The surface this nanobody covers is mostly one face of a helix, together with neighbouring strands and loops, on a DUF2188 domain-containing protein from Actinomycetes. Small, nonpolar side chains occupy the middle of that face, and charged ones cluster toward its end. Every structure here is a prediction, and every outcome is inferred from those predictions rather than measured.

Target sequence: MSRGDVETYYAMGAWHSRIEGEASPFATGGTKAEQVATGAEEARRRRCDHIIKNAYGRVDDQHSYRRSPHQATR

Starting nanobody: EVQLVESGGGLVQAGESLRLSCAASGSSSELDIAGWYRQPPGKQREGVAAIVGNSYKVYAESVKGRFAISKANAKNTVYLQMNSLRPEDTAVYYCKVFVDGDDYWGQGTQVTVSS

Predicted complex (target, then binder):
């Protein structure tokens, strides 16, 4: 994984949020709601995508924070 | 500085409803990510619901189908509609918002559900 996006996922009985390309999650535990919020905050800080997977490992949703808030349309 | 004002808590009977509000002031930006957390007596705080952007909503399994999170951007306010309340929903409820790169927490509002 080379994109640096954030993934929120379920594994080994717990919810986690991880940066793609890193071996360990940066946050673990709590409810799905808690980890989705945690992952979204980190993806917003990093200006990357946030991939949200369900308990079966399929992507439920994906949000992008890659667009610059400074970019203006001519 | 961003300040959060929570309201809507109280004492209700099982099966009744409450609506919590969390109004953010001191921010020039829309709320990015918002959520509600609760701390039941003698237990750890847990995330109850989150809204990401304007429309993506996610819930703890224990409240799914009974609680609904929503947001009014014009008022910088997040709501939690709590229906079909149960005694186990008794907790201090906190809102948390992420705006302008930082997290902010409310002071908490007590919800007590009697049988």
């Amino acid at each position: 994984m080379s994109r640096g996006d954030v993934e929120t996922y379920y594994a080994m009985g717990a919810w986690h949020s991880r940066i793609e390309g890193e071996a360990s999650p940066f946050a673990t535990g709590g409810t799905k709601a808690e980890q989705v919020a945690t992952g979204a905050e980190e993806a917003r800080r990093r200006r990357c995508d946030h991939i949200i997977k369900n308990a079966y490992g399929r992507v439920d949703d994906q949000h992008s924070y890659r667009r610059s808030p400074h970019q203006a349309t001519r | 500085e961003v300040q959060l004002v929570e309201s809507g808590g109280g004492l209700v009977q099982a099966g009744e409803s409450l609506r919590l509000s969390c109004a953010a002031s001191g921010s020039s930006s829309e709320l990015d990510i918002a959520g509600w957390y609760r701390q039941p007596p003698g237990k750890q705080r847990e995330g109850v619901a989150a809204i990401v952007g304007n429309s993506y909503k996610v819930y703890a399994e224990s409240v799914k189908g009974r609680f609904a999170i929503s947001k009014a951007n014009a008022k910088n306010t997040v709501y939690l509609q709590m229906n079909s309340l149960r005694p186990e929903d008794t907790a201090v409820y906190y809102c948390k918002v992420f705006v302008d790169g930082d997290d902010y927490w409310g002071q908490g509002t007590q919800v007590t559900v009697s049988s």

Numbering is sequential along each chain, with no antibody scheme. At the outset, the binder's framework meets target T31 and E34, while CDR2 spans the helix and the strands. Binder I33 in CDR1 rests on target A37, A40 and E41, and binder D32 forms a salt bridge with target R44. CDR3 faces target E41, R44 and R45, with binder K96 pairing with E41.

Substitutions are always in the binder. Each round is compared with the template, meaning the best design so far.

## Round 1

Y56→L/F98→K scores far below the template. In CDR2, Y56 lay against target I52, D61 and H63, while F98 in CDR3 rested on target E41, R44 and R45. The variant has no reliable pose, so its contacts are unknown. Both aromatic rings are gone and a positive charge is added near arginines, but these effects cannot be separated.

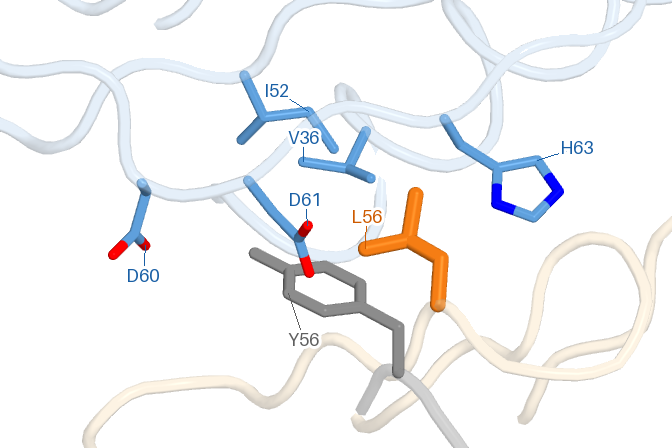
Y56→L beside target I52, D60, D61 and H63, with the old side chain in gray, the new one in orange and target residues in blue. Only one of the repeated predictions is pictured each time, with dashes for its possible hydrogen bonds; the description keeps to bonds found in a majority of the models.

## Round 2

With F98→Y alone, predicted affinity is much lower. Phenylalanine lay along target E41, R44 and R45, whose long side chains offer carbon surface beneath their charged tips. Tyrosine adds only a hydroxyl, yet the complex is no longer placed with confidence. The contacts do not explain so large a loss.

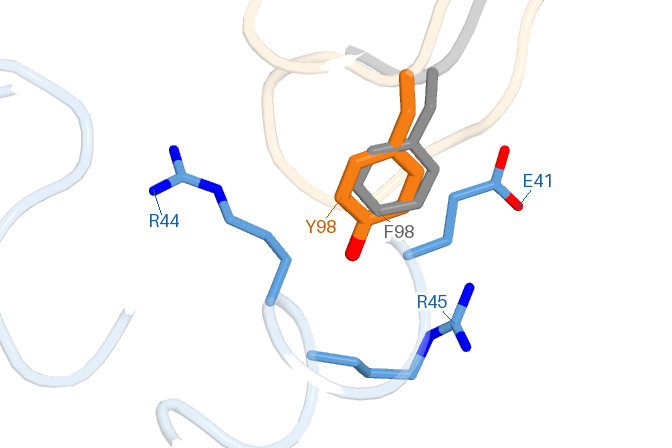
F98→Y with target E41, R44 and R45.

## Round 3

V58→I/Y59→D makes the modelled interface deteriorate sharply, leaving no dependable pose. In CDR2, V58 sat against target K32, A33 and V36, while Y59 only grazed target A33. Isoleucine may crowd the helix, or the new charge may disturb this part of the binder.

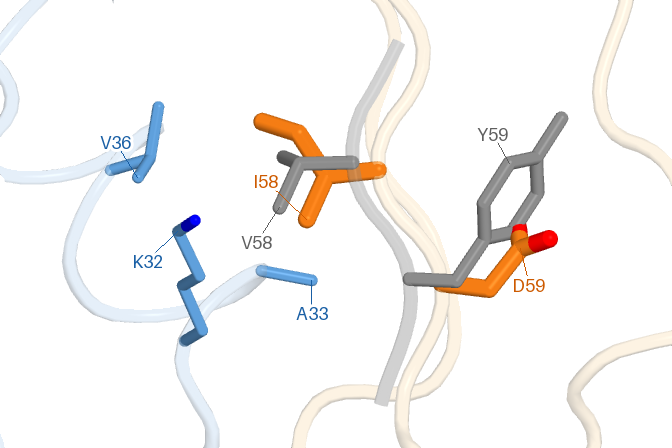
V58→I/Y59→D near target K32, A33 and V36.

## Round 4

E30→D/D103→K scores above the template and replaces it. Position 30 in CDR1 has no persistent contact before or after. In CDR3, D103 formed a salt bridge with target R45 but sat near the like charge of target E41. K103 lies against E41 and has R45 as its like-charged neighbour instead. Lysine may suit this mixed patch better, although neither substitution is tested alone.

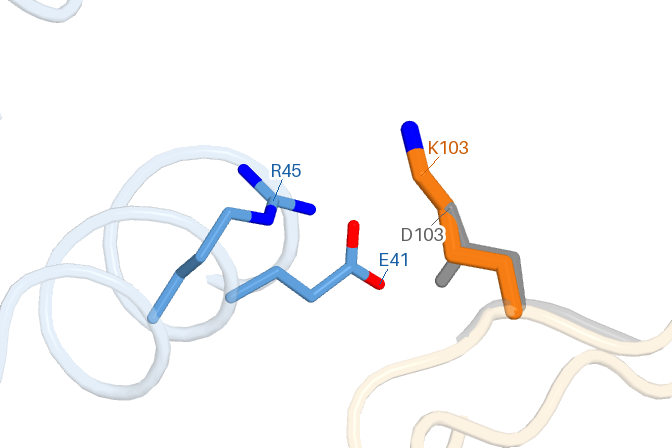
D103→K with target E41 and R45.

## Round 5

Under S55→R/G101→Y the modelled interface improves, and both substitutions are carried forward. Position 55 in CDR2 makes no lasting contact as either residue. G101 in CDR3 made none either, but Y101 rests on target R44, R45 and P69 and hydrogen-bonds to target R47. Aromatic rings pair well with arginine and proline, making tyrosine the likelier contributor, though it is not isolated.

Elsewhere, binder S28 gains a backbone hydrogen bond with target A72, binder I33 reaches target Y65, and binder Y56 meets target D60.

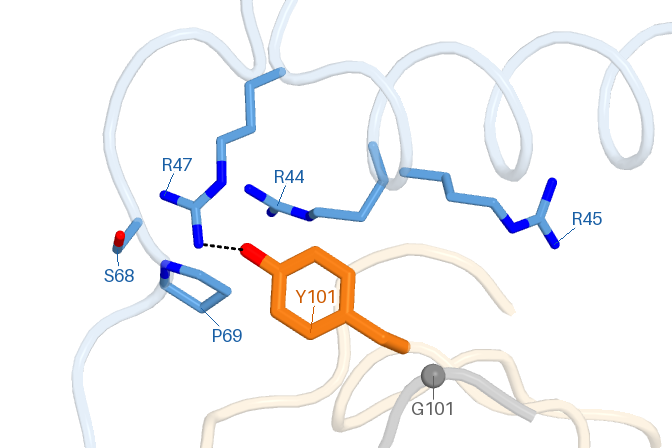
G101→Y among target R44, R45, R47 and P69.

## Round 6

Predicted affinity falls steeply with D32→L/A50→D, and the pose becomes uncertain. Leucine cannot keep the salt bridge that D32 made with target R44. In CDR2, A50 lightly touched target A33 and A37, whose methyl groups offer nothing to compensate a carboxylate. Either change could account for the loss.

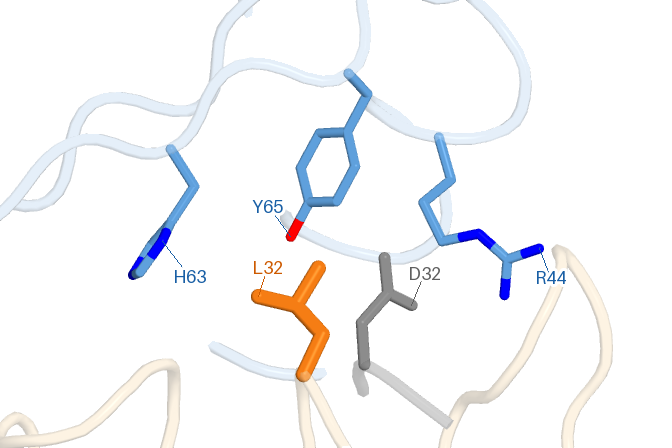
D32→L near target R44, H63 and Y65.

## Round 7

S29→Q scores level with the template and is not kept. This CDR1 serine brushed the target loop from P69 to A72, and the longer glutamine settles against P69. An added contact at the rim does not necessarily bring a gain.

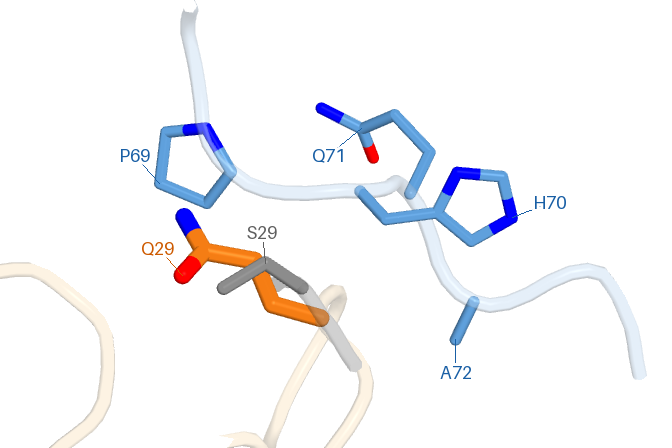
S29→Q beside target P69, H70, Q71 and A72.

## Round 8

The modelled interface deteriorates with V58→T/F98→W. Threonine, similar to valine in shape but more polar, keeps target A33 and V36 and loses K32. Tryptophan keeps target E41 and R44 and loses R45. Binder A50 moves against target A33, but binder Y37 and K103 lose their packing on target E34 and E41, respectively. The binder appears to sit less snugly at both ends of the helix.

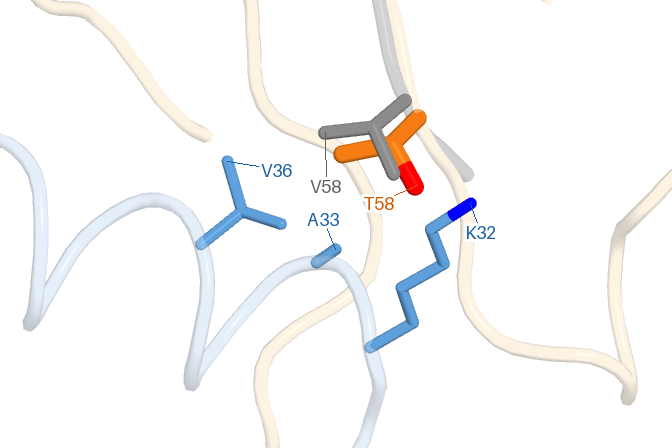
V58→T with target K32, A33 and V36.

## Round 9

Y56→R/Y59→T ranks far below the template. Y56 covered target I52, D60, D61 and H63 and hydrogen-bonded to D60. R56 forms a salt bridge with D61 and a hydrogen bond to H63, but leaves I52 and D60. Position 59 still only skims target A33.

Some contacts appear elsewhere, including binder I33 on target A37, while binder S28, I33 and V52 lose target A72, Y65 and H63, respectively. The new salt bridge may be a poor exchange for a ring covering nonpolar I52.

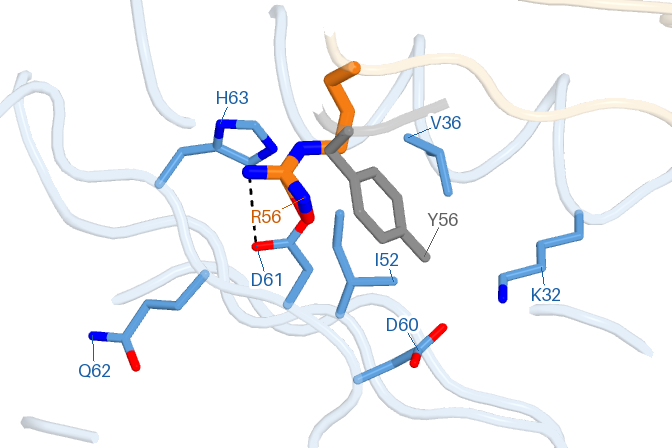
Y56→R with target I52, D60, D61 and H63.

## Round 10

For V52→E/V58→L, predicted affinity is far lower, and no trustworthy pose emerges. V52 in CDR2 lay against target A40 and H63, and V58 against target K32, A33 and V36. Glutamate may be costly to bury there, and leucine's different branching may fit the helix poorly.

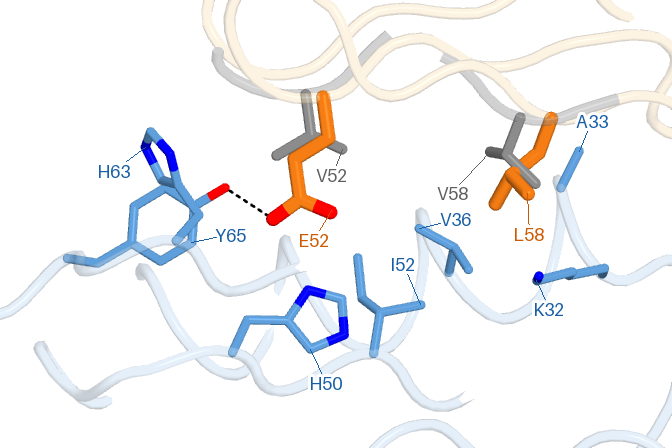
V52→E/V58→L near target K32, A33, V36 and H63.

## Round 11

F98→R/Y101→Q causes a large deterioration in the modelled interface, with no settled pose. Both CDR3 rings had rested on target R44 and R45. Their replacements are flexible and polar, and R98 brings positive charge toward those arginines. Lost packing and repulsion are both plausible causes.

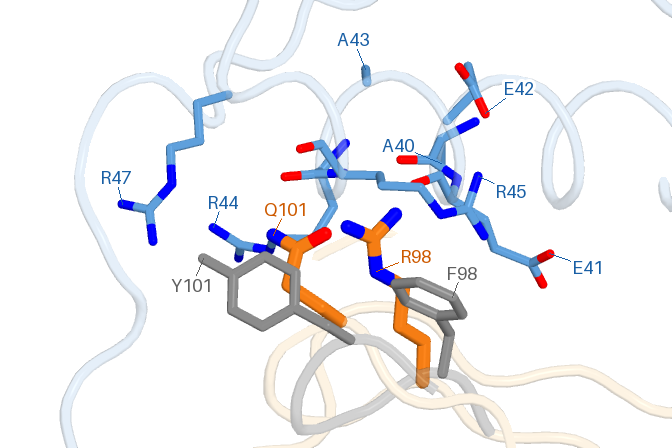
F98→R/Y101→Q, laid onto the earlier design's pose, with target E41, R44, R45 and R47.

## Round 12

On its own, F98→N scores below the template. The short amide still meets target E41 but no longer reaches R44 or R45. Binder D32 now lies against target R44, while binder S28 and I33 lose target A72 and Y65. This suggests that the ring supplies useful coverage and helps seat neighbouring CDR1.

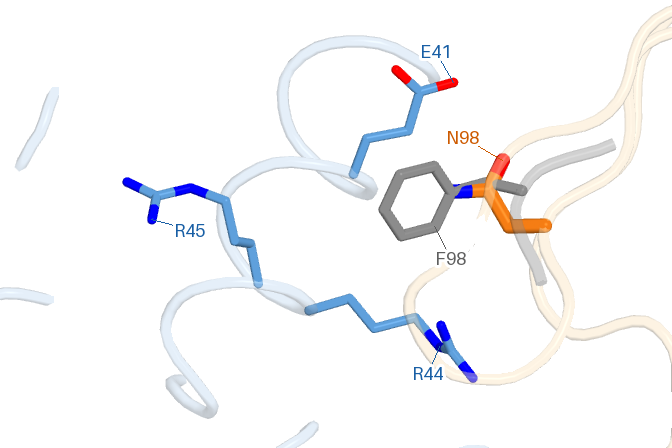
F98→N with target E41, R44 and R45.

## Round 13

Y56→F/Y59→F leaves predicted affinity about unchanged, and the template stays. F56 retains packing on target I52, D60 and D61, but loses H63 and the hydrogen bond to D60. F59 grazes target K32 and A33 as tyrosine did. Read with round 9, this suggests that the ring at 56 matters more than its hydroxyl.

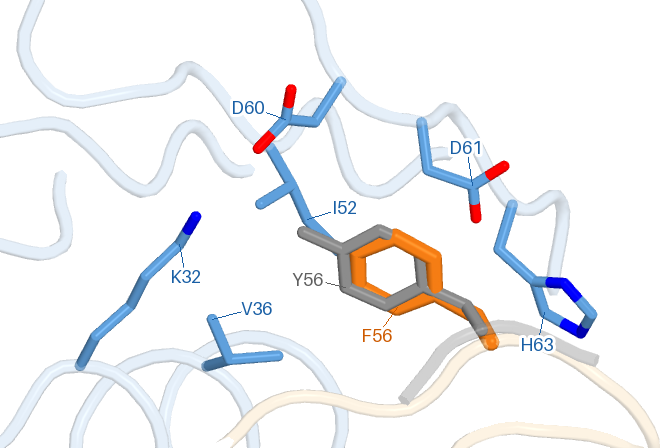
Y56→F with target I52, D60, D61 and H63.

## Round 14

A34→V raises predicted affinity, and the variant becomes the template. Neither side chain at this CDR1 position holds a contact with the target. However, binder V52 shifts from target H63 to V36, and the backbone of binder G53 gains a hydrogen bond to target Y65. The effect seems indirect, perhaps through packing within the nanobody that repositions CDR2.

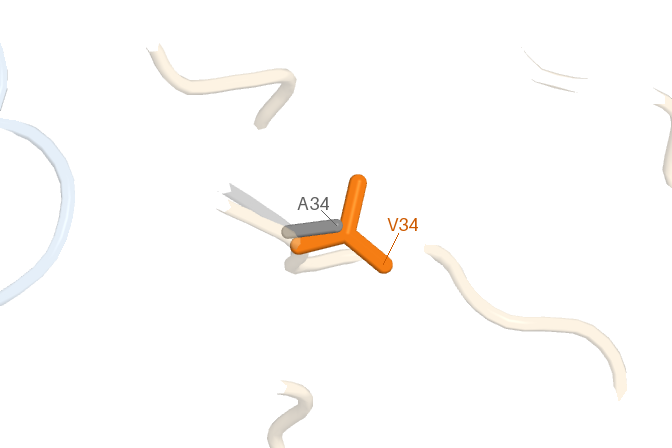
A34→V, with no target residue close enough to be drawn.

## Round 15

I33→W/Y59→R scores well below the template by a wide margin and cannot be posed reliably. I33 fitted among target A40, E41 and Y65, where tryptophan may be too bulky. Position 59 was only marginally involved, but arginine there could also bring a like charge near target K32.

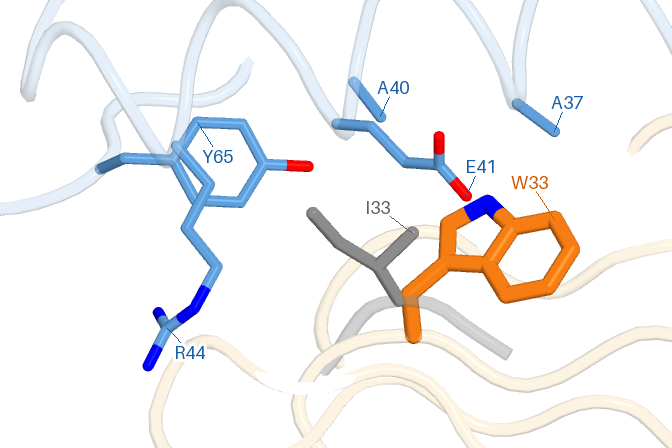
I33→W among target A37, A40, E41, R44 and Y65.

## Round 16

With A50→V/V52→L, the modelled interface deteriorates. V50 presses on target A33, V36 and A37, where alanine made only light contact. L52 keeps target V36 and A40 and adds H63, which binder Y56 also regains. Yet the backbone hydrogen bonds from binder D30 to target H70 and from binder G53 to target Y65 disappear, as does binder Y37's contact with target E34. Extra central bulk may prop the edges apart.

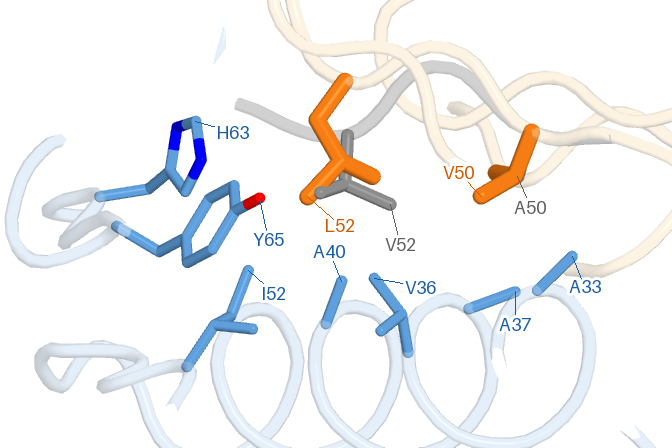
A50→V/V52→L with target A33, V36, A37, A40 and H63.

## Round 17

Predicted affinity is lower for I33→N/F98→W. N33 hydrogen-bonds to target Y65 but gives up isoleucine's packing, and W98 again misses target R45. Binder K103 moves away from the like charge of R45, but binder D30 loses its backbone bond to target H70, and binder Y101 leaves target R44. The new polar contact apparently does not repay the combined losses.

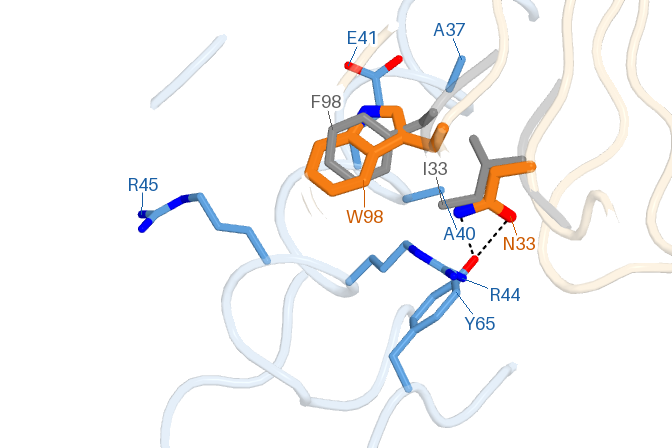
I33→N/F98→W with target A40, E41, R44, R45 and Y65.

## Round 18

F98→Y/K103→T scores about the same as the template and is not adopted. Y98 rests on target E41 and R44 and hydrogen-bonds to R45. T103 makes no persistent contact, giving up both the packing on E41 and the like-charge approach to R45. Binder Y56 also loses its hydrogen bond to target D60. Tyrosine at 98 fared very badly in round 2, so its effect evidently depends on the surrounding sequence.

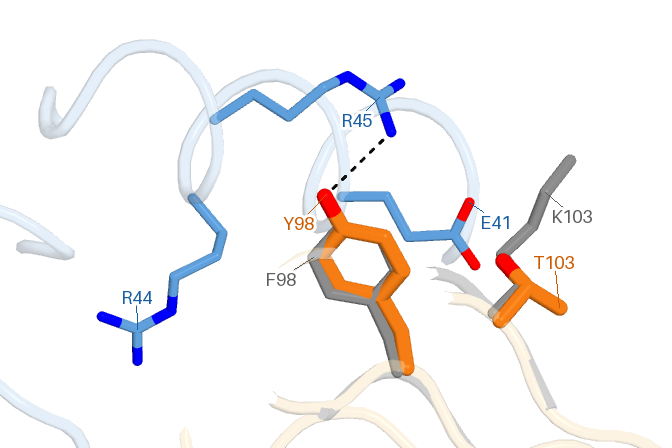
F98→Y/K103→T with target E41, R44 and R45.

## The resulting design

The best design comes from round 14 and carries E30→D/A34→V/S55→R/G101→Y/D103→K. It scores far above the starting nanobody, and its interface is predicted with confidence.

Final nanobody: EVQLVESGGGLVQAGESLRLSCAASGSSSDLDIVGWYRQPPGKQREGVAAIVGNRYKVYAESVKGRFAISKANAKNTVYLQMNSLRPEDTAVYYCKVFVDYDKYWGQGTQVTVSS

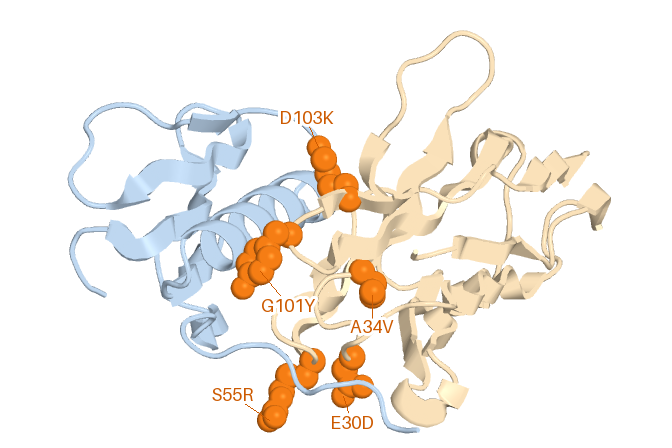
The whole final complex, with the target in pale blue, the binder in pale orange and the side chains that differ from the start as orange spheres.

## What this target wants

Along the target helix, the predictions favor compact, nonpolar binder side chains: I33 against A40, E41 and Y65, V52 against V36 and A40, V58 against K32, A33 and V36, and a small alanine at 50. Variants with larger or more polar residues here all score lower, though each carries a second substitution. Behind the interface, valine is favored over alanine at binder position 34.

On either side, the predictions favor aromatic rings. Tyrosine or phenylalanine at binder position 56 covers target I52, D60 and D61, while binder F98 and Y101 cover target R44 and R45. Phenylalanine is the most dependable choice at 98, with tyrosine tolerated in only one of the settings tried.

Salt bridges from binder D32 to target R44 and binder K96 to target E41 complete the modelled interface, along with backbone hydrogen bonds to the target's loops and framework contacts near target T31 and E34. Their individual contributions are untested. Binder position 29 tolerates glutamine, and lysine at 103 appears replaceable.

The predictions argue against crowding the helix, placing carboxylates against its nonpolar face, or trading aromatic packing for a lone salt bridge or a flexible polar side chain.